# Redesigning a minibinder against the (2Fe-2S)-binding protein of Amorphus

Target sequence: MSQIRPLSFRLNGVDTSVTVEPRRTVAEMLRSDLRLSGTTVGCEQGSCGSCTVIVDGEPVRACTLFAVQLEGRELRTIEGLARDGSIQALQEAFVEEDAVQCGFCTSGFLVLAAAALESDPFIEDEAIDALVSANLCRCTGYGPIRRAVRKAAKTTRRAT

Starting binder, the first baseline: PFYKYFQVSISMLDVAKDAIDIMFEARDNGDDEKIEKLMKKLIKKYGPEKAKEALEFAKLIFQ

Co-folded model of the target and the binder:
């Protein structure tokens, strides 16, 4: 049996300390310990990206990343991205292109796309299409999601 | 670039959780007899191949 231990990291721009068991995943920590339920875990087959978060600017899957790996790092979640307005263009484009059906996988796509657009504002359509294909969606077809991310990329470039 | 963020497959998640607990026990306490007992339990529960893979993963995230 493992013992809980302190963990210090930056969460959505705020220095945060929690106590966790070493076996705790980031998704478990977010949902159970921090009550941030926007990071969903719904893969029946272990391959979906619904649990995507951003660690030090890199998109990672929170359901197979352990919380202790976050020590001294920065974690950004869908809640933080939505609050600071950084995904407004993406959210608007998802609605406009009918890229939101049941909504279960949407947070993962938004976080993934946000990370990509932040790292490369001039990302090409082909790279966007490949990025979107990395996540599994059971409800929404990839066509609307690709169109939404492409539209948001253009909007983001014009605003910068 | 991502070895600090190495992730296991979902099918390996349970054995990885147990392996992580063992690695923290080893780092925190260094009780070789207890560690050996925990490793034997891991092997008995999951089999030697999964246990080996999970322990290698756990070692990697600590370097």
């Amino acid at each position: 049996m493992s013992q809980i231990r302190p963990l210090s990291f930056r969460l959505n721009g705020v220095d945060t300390s929690v106590t966790v068991e070493p076996r705790r995943t980031v998704a478990e920590m977010l949902r159970s310990d921090l009550r941030l339920s926007g990071t969903t875990v719904g893969c029946e087959q272990g391959s979906c990206g619904s649990c995507t978060v951003i660690v030090d600017g890199e998109p990672v899957r929170a359901c197979t990343l352990f919380a202790v790996q976050l020590e001294g790092r920065e974690l950004r979640t869908i809640e933080g991205l939505a609050r600071d307005g950084s995904i407004q263009a993406l959210q608007e484009a998802f609605v406009e292109e009918d890229a939101v059906q049941c909504g279960f996988c949407t947070s993962g796509f938004l976080v993934l796309a946000a990370a990509a657009l932040e790292s490369d504002p001039f990302i090409e359509d082909e790279a966007i299409d490949a990025l979107v294909s990395a996540n599994l969606c059971r409800c929404t077809g990839y066509g609307p999601i690709r169109r939404a991310v492409r539209k948001a990329a253009k909007t983001t470039r014009r605003a910068t | 670039p991502f070895y600090k963020y190495f992730q296991v497959s979902i099918s390996m998640l349970d054995v990885a959780k147990d392996a992580i607990d063992i690695m923290f026990e080893a780092r925190d306490n260094g009780d070789d007899e207890k560690i050996e007992k925990l490793m034997k339990k891991l092997i008995k529960k999951y089999g030697p191949e999964k246990a080996k893979e999970a322990l290698e993963f756990a070692k990697l995230i600590f370097q």

Every structure and every effect on binding reported here comes from computation, not experiment.

## Design 1

Problem: The binder's Gln7 hydrogen-bonds to target Arg61 and Thr64, and its Ala16 rests on target Phe66. Is changing glutamine 7 to asparagine and alanine 16 to phenylalanine harmful or helpful to the complex?

Solution: Harmful, by prediction. No reliable pose emerges, but asparagine may fall short of its partners, or phenylalanine may crowd target Phe66.

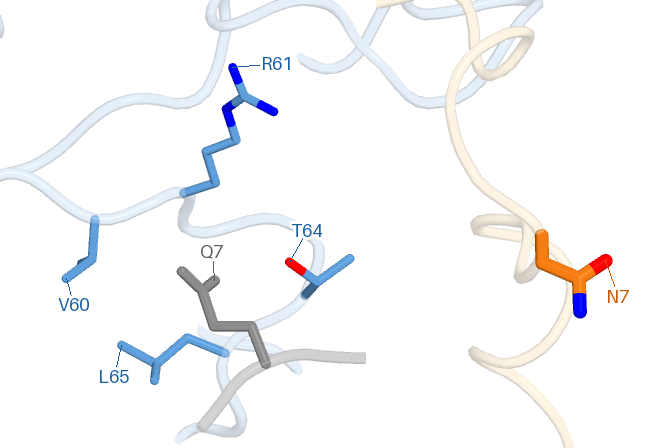
Glutamine 7 (old, gray) to asparagine (new, orange), overlaid on the baseline pose, with target Arg61, Thr64 and Leu65 (blue). Each close-up shows one of several predicted models, with close polar atoms joined by dashes; some don't hold up in repeat predictions, and the text doesn't count them.

## Design 2

Problem: Binder Lys4 has no lasting contact, Tyr5 meets target Val55, Asp56 and Arg73, and Ile10 meets target Gln45 and Gly46. Is changing lysine 4 to proline, tyrosine 5 to leucine and isoleucine 10 to methionine enhancing, neutral or detrimental for affinity?

Solution: Enhancing in the model, making this the baseline. Leu5 trades a hydrogen bond to target Asp56 for packing against Leu65, Met10 reaches target Cys63 and Thr64, and Tyr3 gains a backbone hydrogen bond to target Arg73. Better nonpolar fit and a proline-stiffened loop may both contribute.

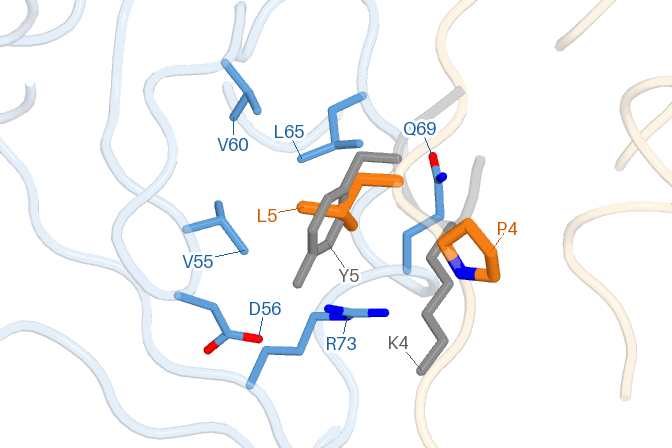
Tyrosine 5 to leucine and lysine 4 to proline, with target Val55, Leu65 and Arg73.

## Design 3

Problem: Binder Phe2 lies against target Gly72 and Arg73, Leu5 against target Val55 and Leu65, and Lys17 pairs with target Glu28. With phenylalanine 2 to leucine, leucine 5 to serine and lysine 17 to tyrosine, does the binder hold on as well?

Solution: No, it is predicted to hold far less well. Its placement is uncertain, though removing a nonpolar anchor and a salt bridge is plausibly costly.

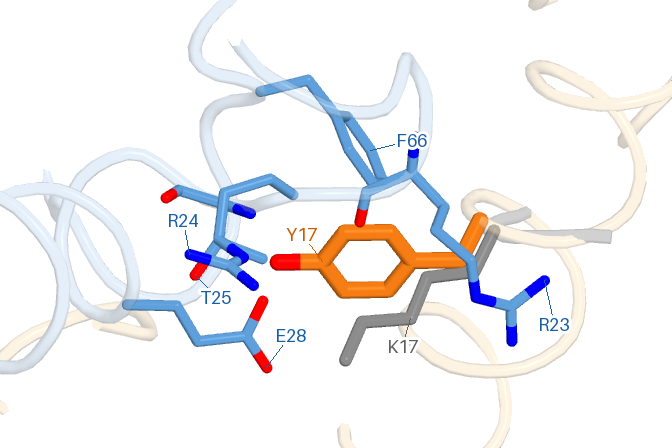
Lysine 17 to tyrosine, overlaid on the baseline pose, with target Arg23, Glu28 and Phe66.

## Design 4

Problem: Binder Val8 grazes target Thr64, and Ile20 sits against target Pro22 and Phe66. Do valine 8 to isoleucine and isoleucine 20 to valine make a stronger binder?

Solution: Yes, far stronger by prediction, and this becomes the baseline. Both positions keep their partners. Elsewhere, Tyr3 settles onto target Val68 and Gln69, Pro4's backbone hydrogen-bonds to that glutamine, and binder Arg27 no longer lies near the like-charged target Arg5. The binder may seat better overall, but neither change can be credited alone.

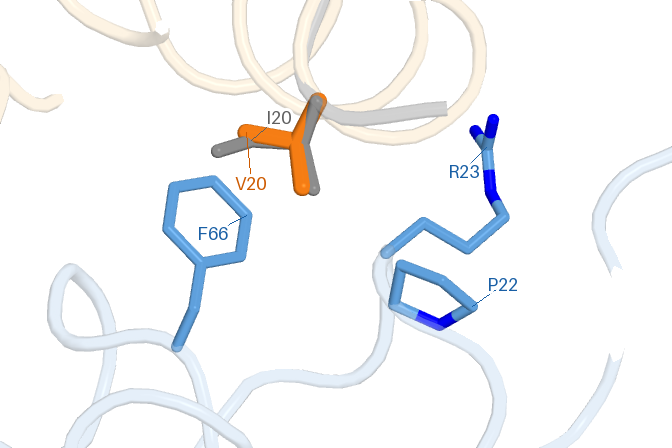
Isoleucine 20 to valine, with target Pro22, Arg23 and Phe66.

## Design 5

Problem: Binder Tyr3 covers target Val68 and Gln69, Gln7 hydrogen-bonds to target Arg61 and Thr64, and Asn29 has no regular partner. Do tyrosine 3 to glycine, glutamine 7 to histidine and asparagine 29 to lysine improve affinity?

Solution: No, computed affinity drops sharply. Gly3 loses the ring's packing, and His7 still bonds to target Thr64 but loses glutamine's hydrogen bonds to the target backbone. Either loss could matter.

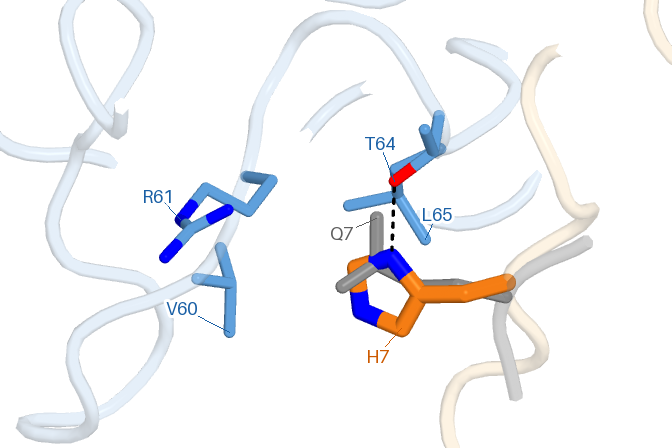
Glutamine 7 to histidine, with target Arg61, Thr64 and Leu65.

## Design 6

Problem: The binder's Tyr3 ring and Phe6 backbone both engage target Gln69. Is changing tyrosine 3 to glycine and phenylalanine 6 to tyrosine harmful or helpful?

Solution: Harmful in the model. Both positions keep their backbone hydrogen bonds, but binder Gly3, Pro4 and Phe62 lose their hold on target Gln69. Glycine probably removes packing and loosens the loop.

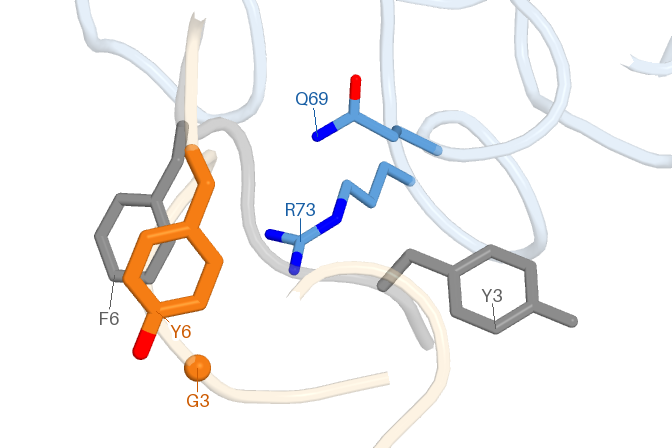
Tyrosine 3 to glycine and phenylalanine 6 to tyrosine, the baseline overlaid on the new pose, with target Gln69 and Arg73.

## Design 7

Problem: Binder Pro1 brushes target Glu71, Pro4 bonds to target Gln69, and Asp18 pairs with target Arg23. Classify proline 1 to lysine, proline 4 to asparagine and aspartate 18 to tyrosine together: enhancing, neutral or detrimental?

Solution: Strongly detrimental to predicted affinity. Asn4 preserves the backbone bond, but Tyr18 cannot form the salt bridge. The lost charge and a floppier loop are both candidate causes.

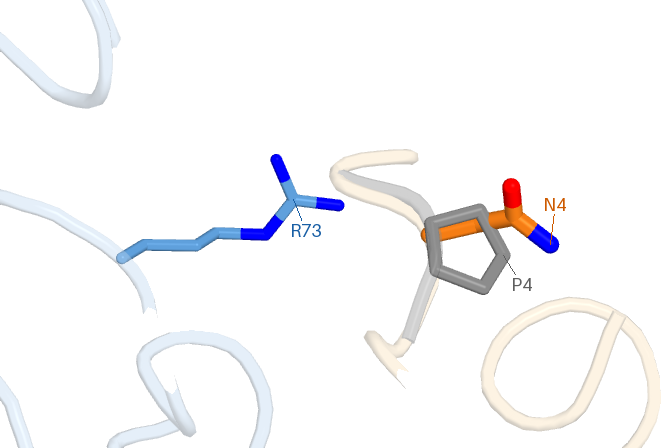
Proline 4 to asparagine, with target Arg73.

## Design 8

Problem: Binder Phe2 leans on target Arg73, Ile8 skims target Thr64, and Asp18 pairs with target Arg23. After phenylalanine 2 to histidine, isoleucine 8 to methionine and aspartate 18 to glutamate, does the binder hold on as well?

Solution: No, its modelled hold is much weaker. His2 disengages, binder Tyr3 loses its packing, and Glu18 only grazes target Arg23. That salt bridge seems to depend on geometry as well as charge.

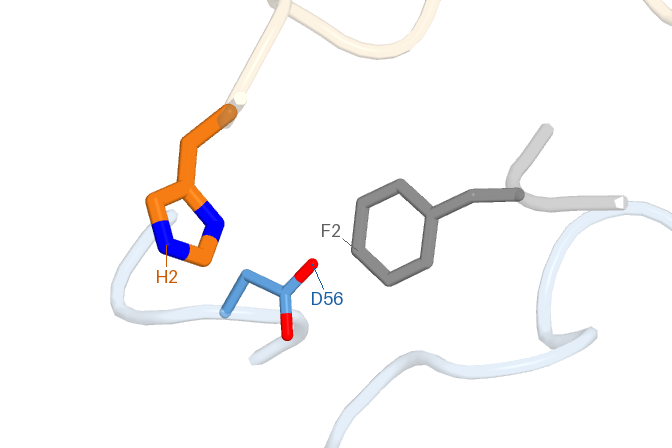
Phenylalanine 2 to histidine, the baseline overlaid on the new pose, with target Asp56.

## Design 9

Problem: Binder Phe2 contacts target Arg73, Met10 target Cys63 and Thr64, and Phe24 target Arg5, Pro22 and Val68. Do phenylalanine 2 to proline, methionine 10 to glycine and phenylalanine 24 to tyrosine give a stronger binder?

Solution: No, a far weaker one is predicted. Tyr24 keeps its partners, but Pro2 has none and Gly10 scarcely reaches the target. Glycine may leave a gap and destabilize the first helix.

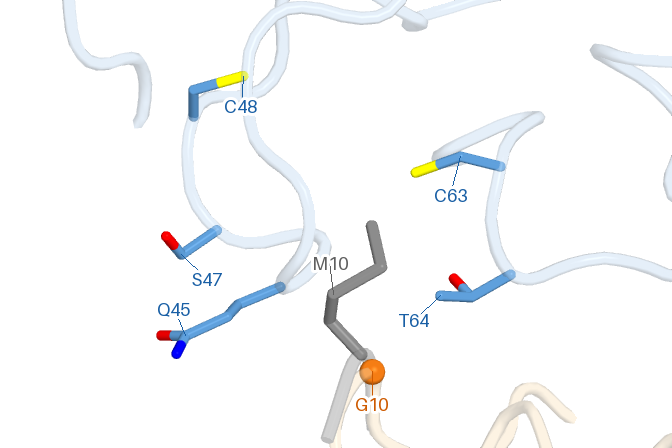
Methionine 10 to glycine, with target Gln45, Cys63 and Thr64.

## Design 10

Problem: Binder Phe2 touches target Arg73, Leu5 target Val55, Leu65 and Arg73, and Val20 target Pro22 and Phe66. Do phenylalanine 2 to glycine, leucine 5 to phenylalanine and valine 20 to leucine improve affinity?

Solution: No, predicted affinity falls steeply. Phe5 adds target Val60 and Leu20 keeps its partners, but Gly2 detaches and Tyr3 loses both packing and its backbone bond. Extra bulk may displace the loop.

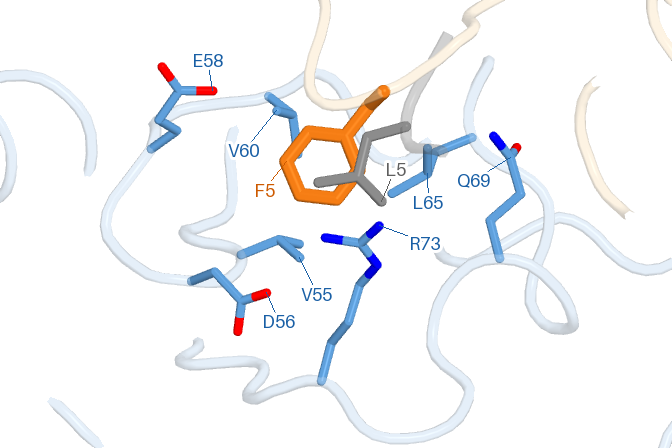
Leucine 5 to phenylalanine, with target Val55, Val60, Leu65 and Arg73.

## Design 11

Problem: Binder Leu5 and Gln7 both meet target Leu65, and Leu13 rests on target Phe66. Is changing leucine 5 to lysine, glutamine 7 to methionine and leucine 13 to lysine harmful or helpful?

Solution: Very harmful, by prediction, with no dependable pose to inspect. Charges probably suit these nonpolar patches poorly, and methionine cannot reproduce glutamine's hydrogen bonds.

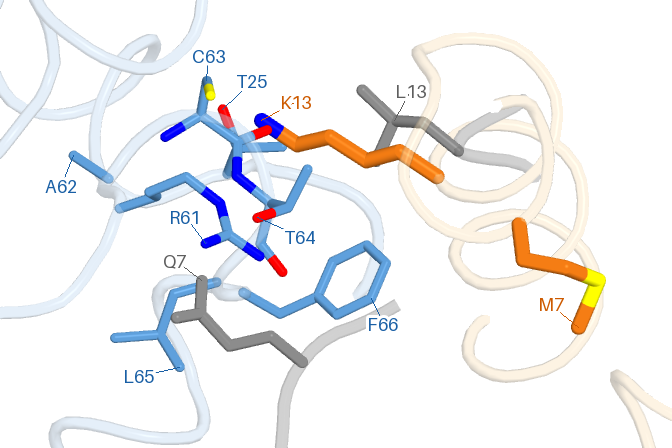
Leucine 13 to lysine and glutamine 7 to methionine, overlaid on the baseline pose, with target Thr64, Leu65 and Phe66.

## Design 12

Problem: Binder Phe6 bonds through its backbone to target Gln69, and Glu25 brushes target Met1 and Ser2. Are phenylalanine 6 to tyrosine and glutamate 25 to aspartate together enhancing, neutral or detrimental?

Solution: About neutral for computed affinity, so the baseline stays. Tyr6 keeps the backbone bond, and Asp25 gives up only marginal contacts. This suggests that Gly3 causes the setback in design 6.

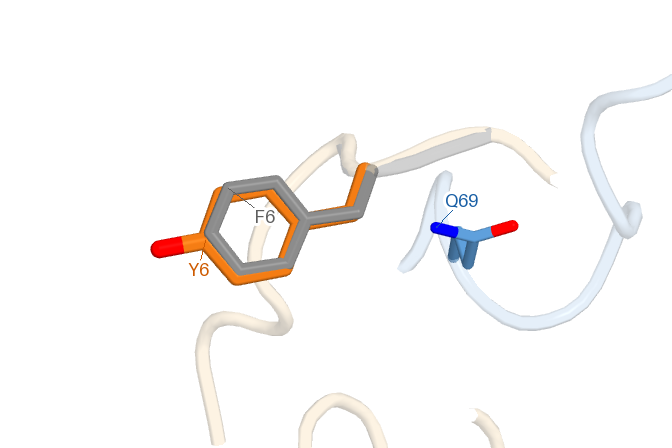
Phenylalanine 6 to tyrosine, with target Gln69.

## Design 13

Problem: Binder Leu5 nestles against target Val55 and Leu65, Ile8 grazes target Thr64, and Ala16 meets target Phe66. With leucine 5 to tryptophan, isoleucine 8 to threonine and alanine 16 to methionine, does the binder hold on as well?

Solution: No, its expected hold is far poorer. The pose is too uncertain to explain why, although larger side chains may overfill positions 5 and 16.

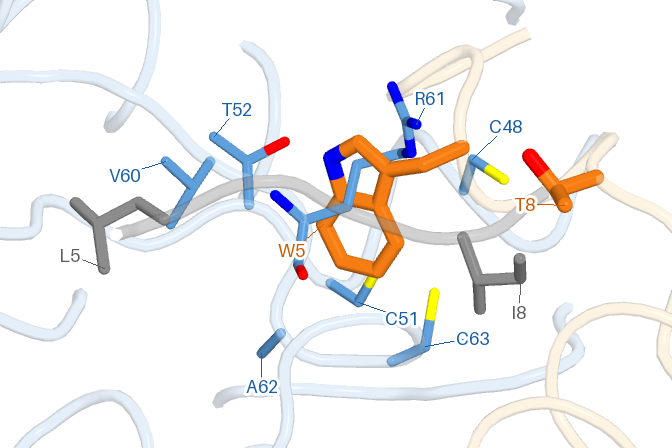
Leucine 5 to tryptophan and isoleucine 8 to threonine, overlaid on the baseline pose, with target Val60, Arg61 and Cys63.

## Design 14

Problem: Binder Leu5 spans target Val55, Leu65 and Arg73, Ile8 skims target Thr64, and Asp28 pairs with target Arg5. Do leucine 5 to isoleucine, isoleucine 8 to leucine and aspartate 28 to asparagine make a stronger binder?

Solution: No, it is much weaker in the model. Ile5 retains only target Val55, and neutral Asn28 loses the salt bridge. Both side-chain branching and charge may count.

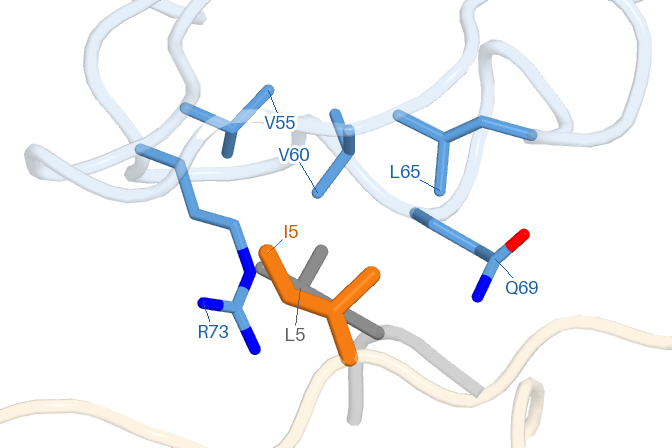
Leucine 5 to isoleucine, with target Val55, Leu65 and Arg73.

## Design 15

Problem: Binder Phe2 lies on target Arg73, Phe6 bonds to target Gln69, and Lys34 has no lasting contact. Do phenylalanine 2 to proline, phenylalanine 6 to tyrosine and lysine 34 to arginine improve affinity?

Solution: Yes, predicted affinity improves, and this becomes the baseline. These positions' contacts are unchanged and do not explain the gain, though proline may stiffen the loop. Its presence here suggests that design 9 suffers mainly from its other changes.

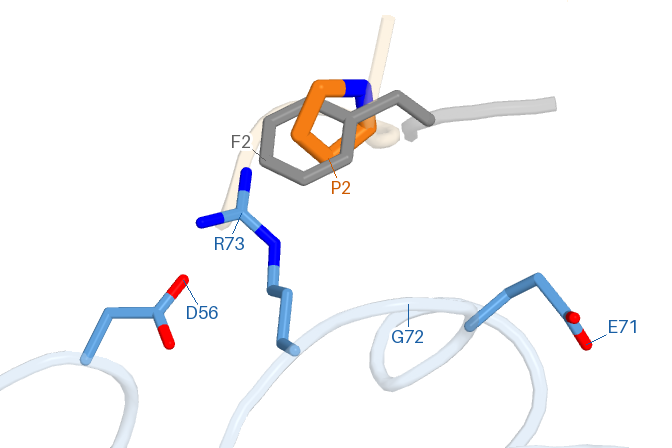
Phenylalanine 2 to proline, with target Glu71, Gly72 and Arg73.

## Design 16

Problem: Binder Tyr3 and Ile61 press against target Gln69, while Ser11 has no regular partner. Is changing tyrosine 3 to glycine, serine 11 to proline and isoleucine 61 to valine harmful or helpful?

Solution: Harmful, as computed. Val61 keeps its contact and Pro11 brushes target Gln45, but binder Pro4's hydrogen bond and Asp28's salt bridge disappear. As in designs 5 and 6, removing the Tyr3 ring is a likely contributor.

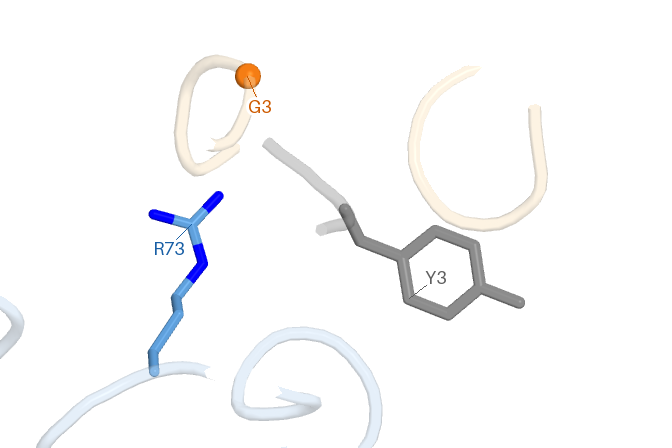
Tyrosine 3 to glycine, the baseline overlaid on the new pose, with target Arg73.

## Design 17

Problem: Binder Ile8 grazes target Thr64, Leu13 meets target Thr25 and Phe66, and Asp28 pairs with target Arg5. Classify isoleucine 8 to arginine, leucine 13 to methionine and aspartate 28 to proline together: enhancing, neutral or detrimental?

Solution: Strongly detrimental to modelled affinity. Met13 exchanges target Thr25 for Thr64, binder Phe57 leaves target Phe66, and the salt bridge vanishes. Proline may also distort the end of the helix.

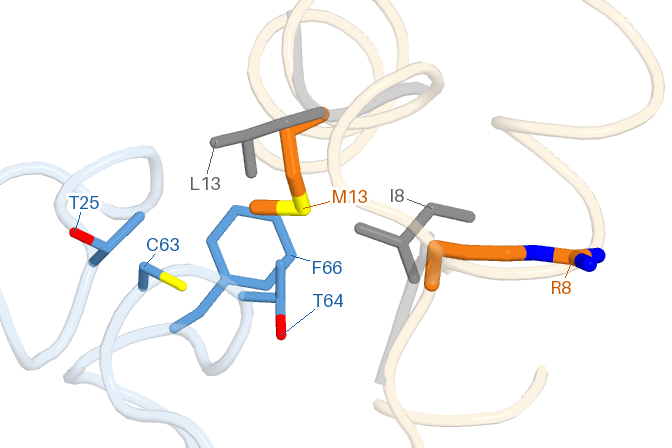
Leucine 13 to methionine and isoleucine 8 to arginine, with target Thr25, Thr64 and Phe66.

## What the predictions favor

Design 15, which also carries the changes from designs 2 and 4, is the best overall and is predicted to bind far better than the start.

Final sequence: PPYPLYQISMSMLDVAKDAVDIMFEARDNGDDERIEKLMKKLIKKYGPEKAKEALEFAKLIFQ

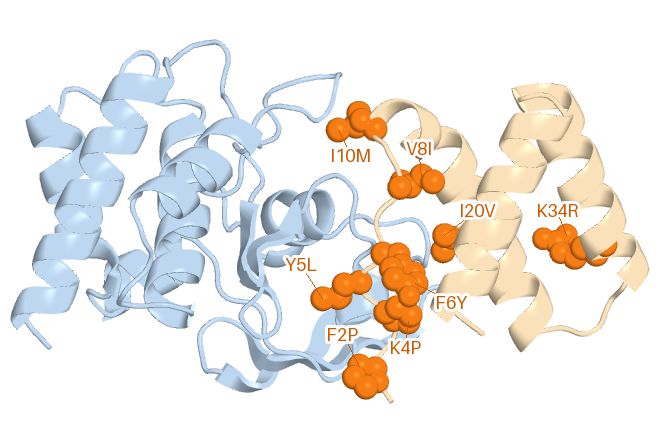
The final complex, with the target pale blue, the binder pale orange and side chains that differ from the start as orange spheres.

The predictions favor a closely fitted opening loop, its backbone hydrogen-bonded to target Gln69 and Arg73. Within it, binder Tyr3 supplies a ring for target Gln69, Leu5 a medium nonpolar group for target Val55 and Leu65, and Gln7 an amide for target Arg61 and Thr64.

Along the first helix, they favor a long nonpolar Met10 against target Cys63 and Thr64, modestly sized Leu13, Ala16 and Val20 around target Phe66, and aromatic Phe24 against target Pro22 and Val68. Salt bridges border this strip: binder Lys17 with target Glu28, binder Asp18 and Asp21 with target Arg23, and binder Asp28 with target Arg5. The binder's third helix adds nonpolar packing through Phe57, Ile61 and Phe62.

Because the changes come in groups, individual lessons remain inferences. The predictions argue against glycine at binder positions 3 or 10, replacing Leu5 or Gln7, enlarging Ala16, and giving up the salt bridges.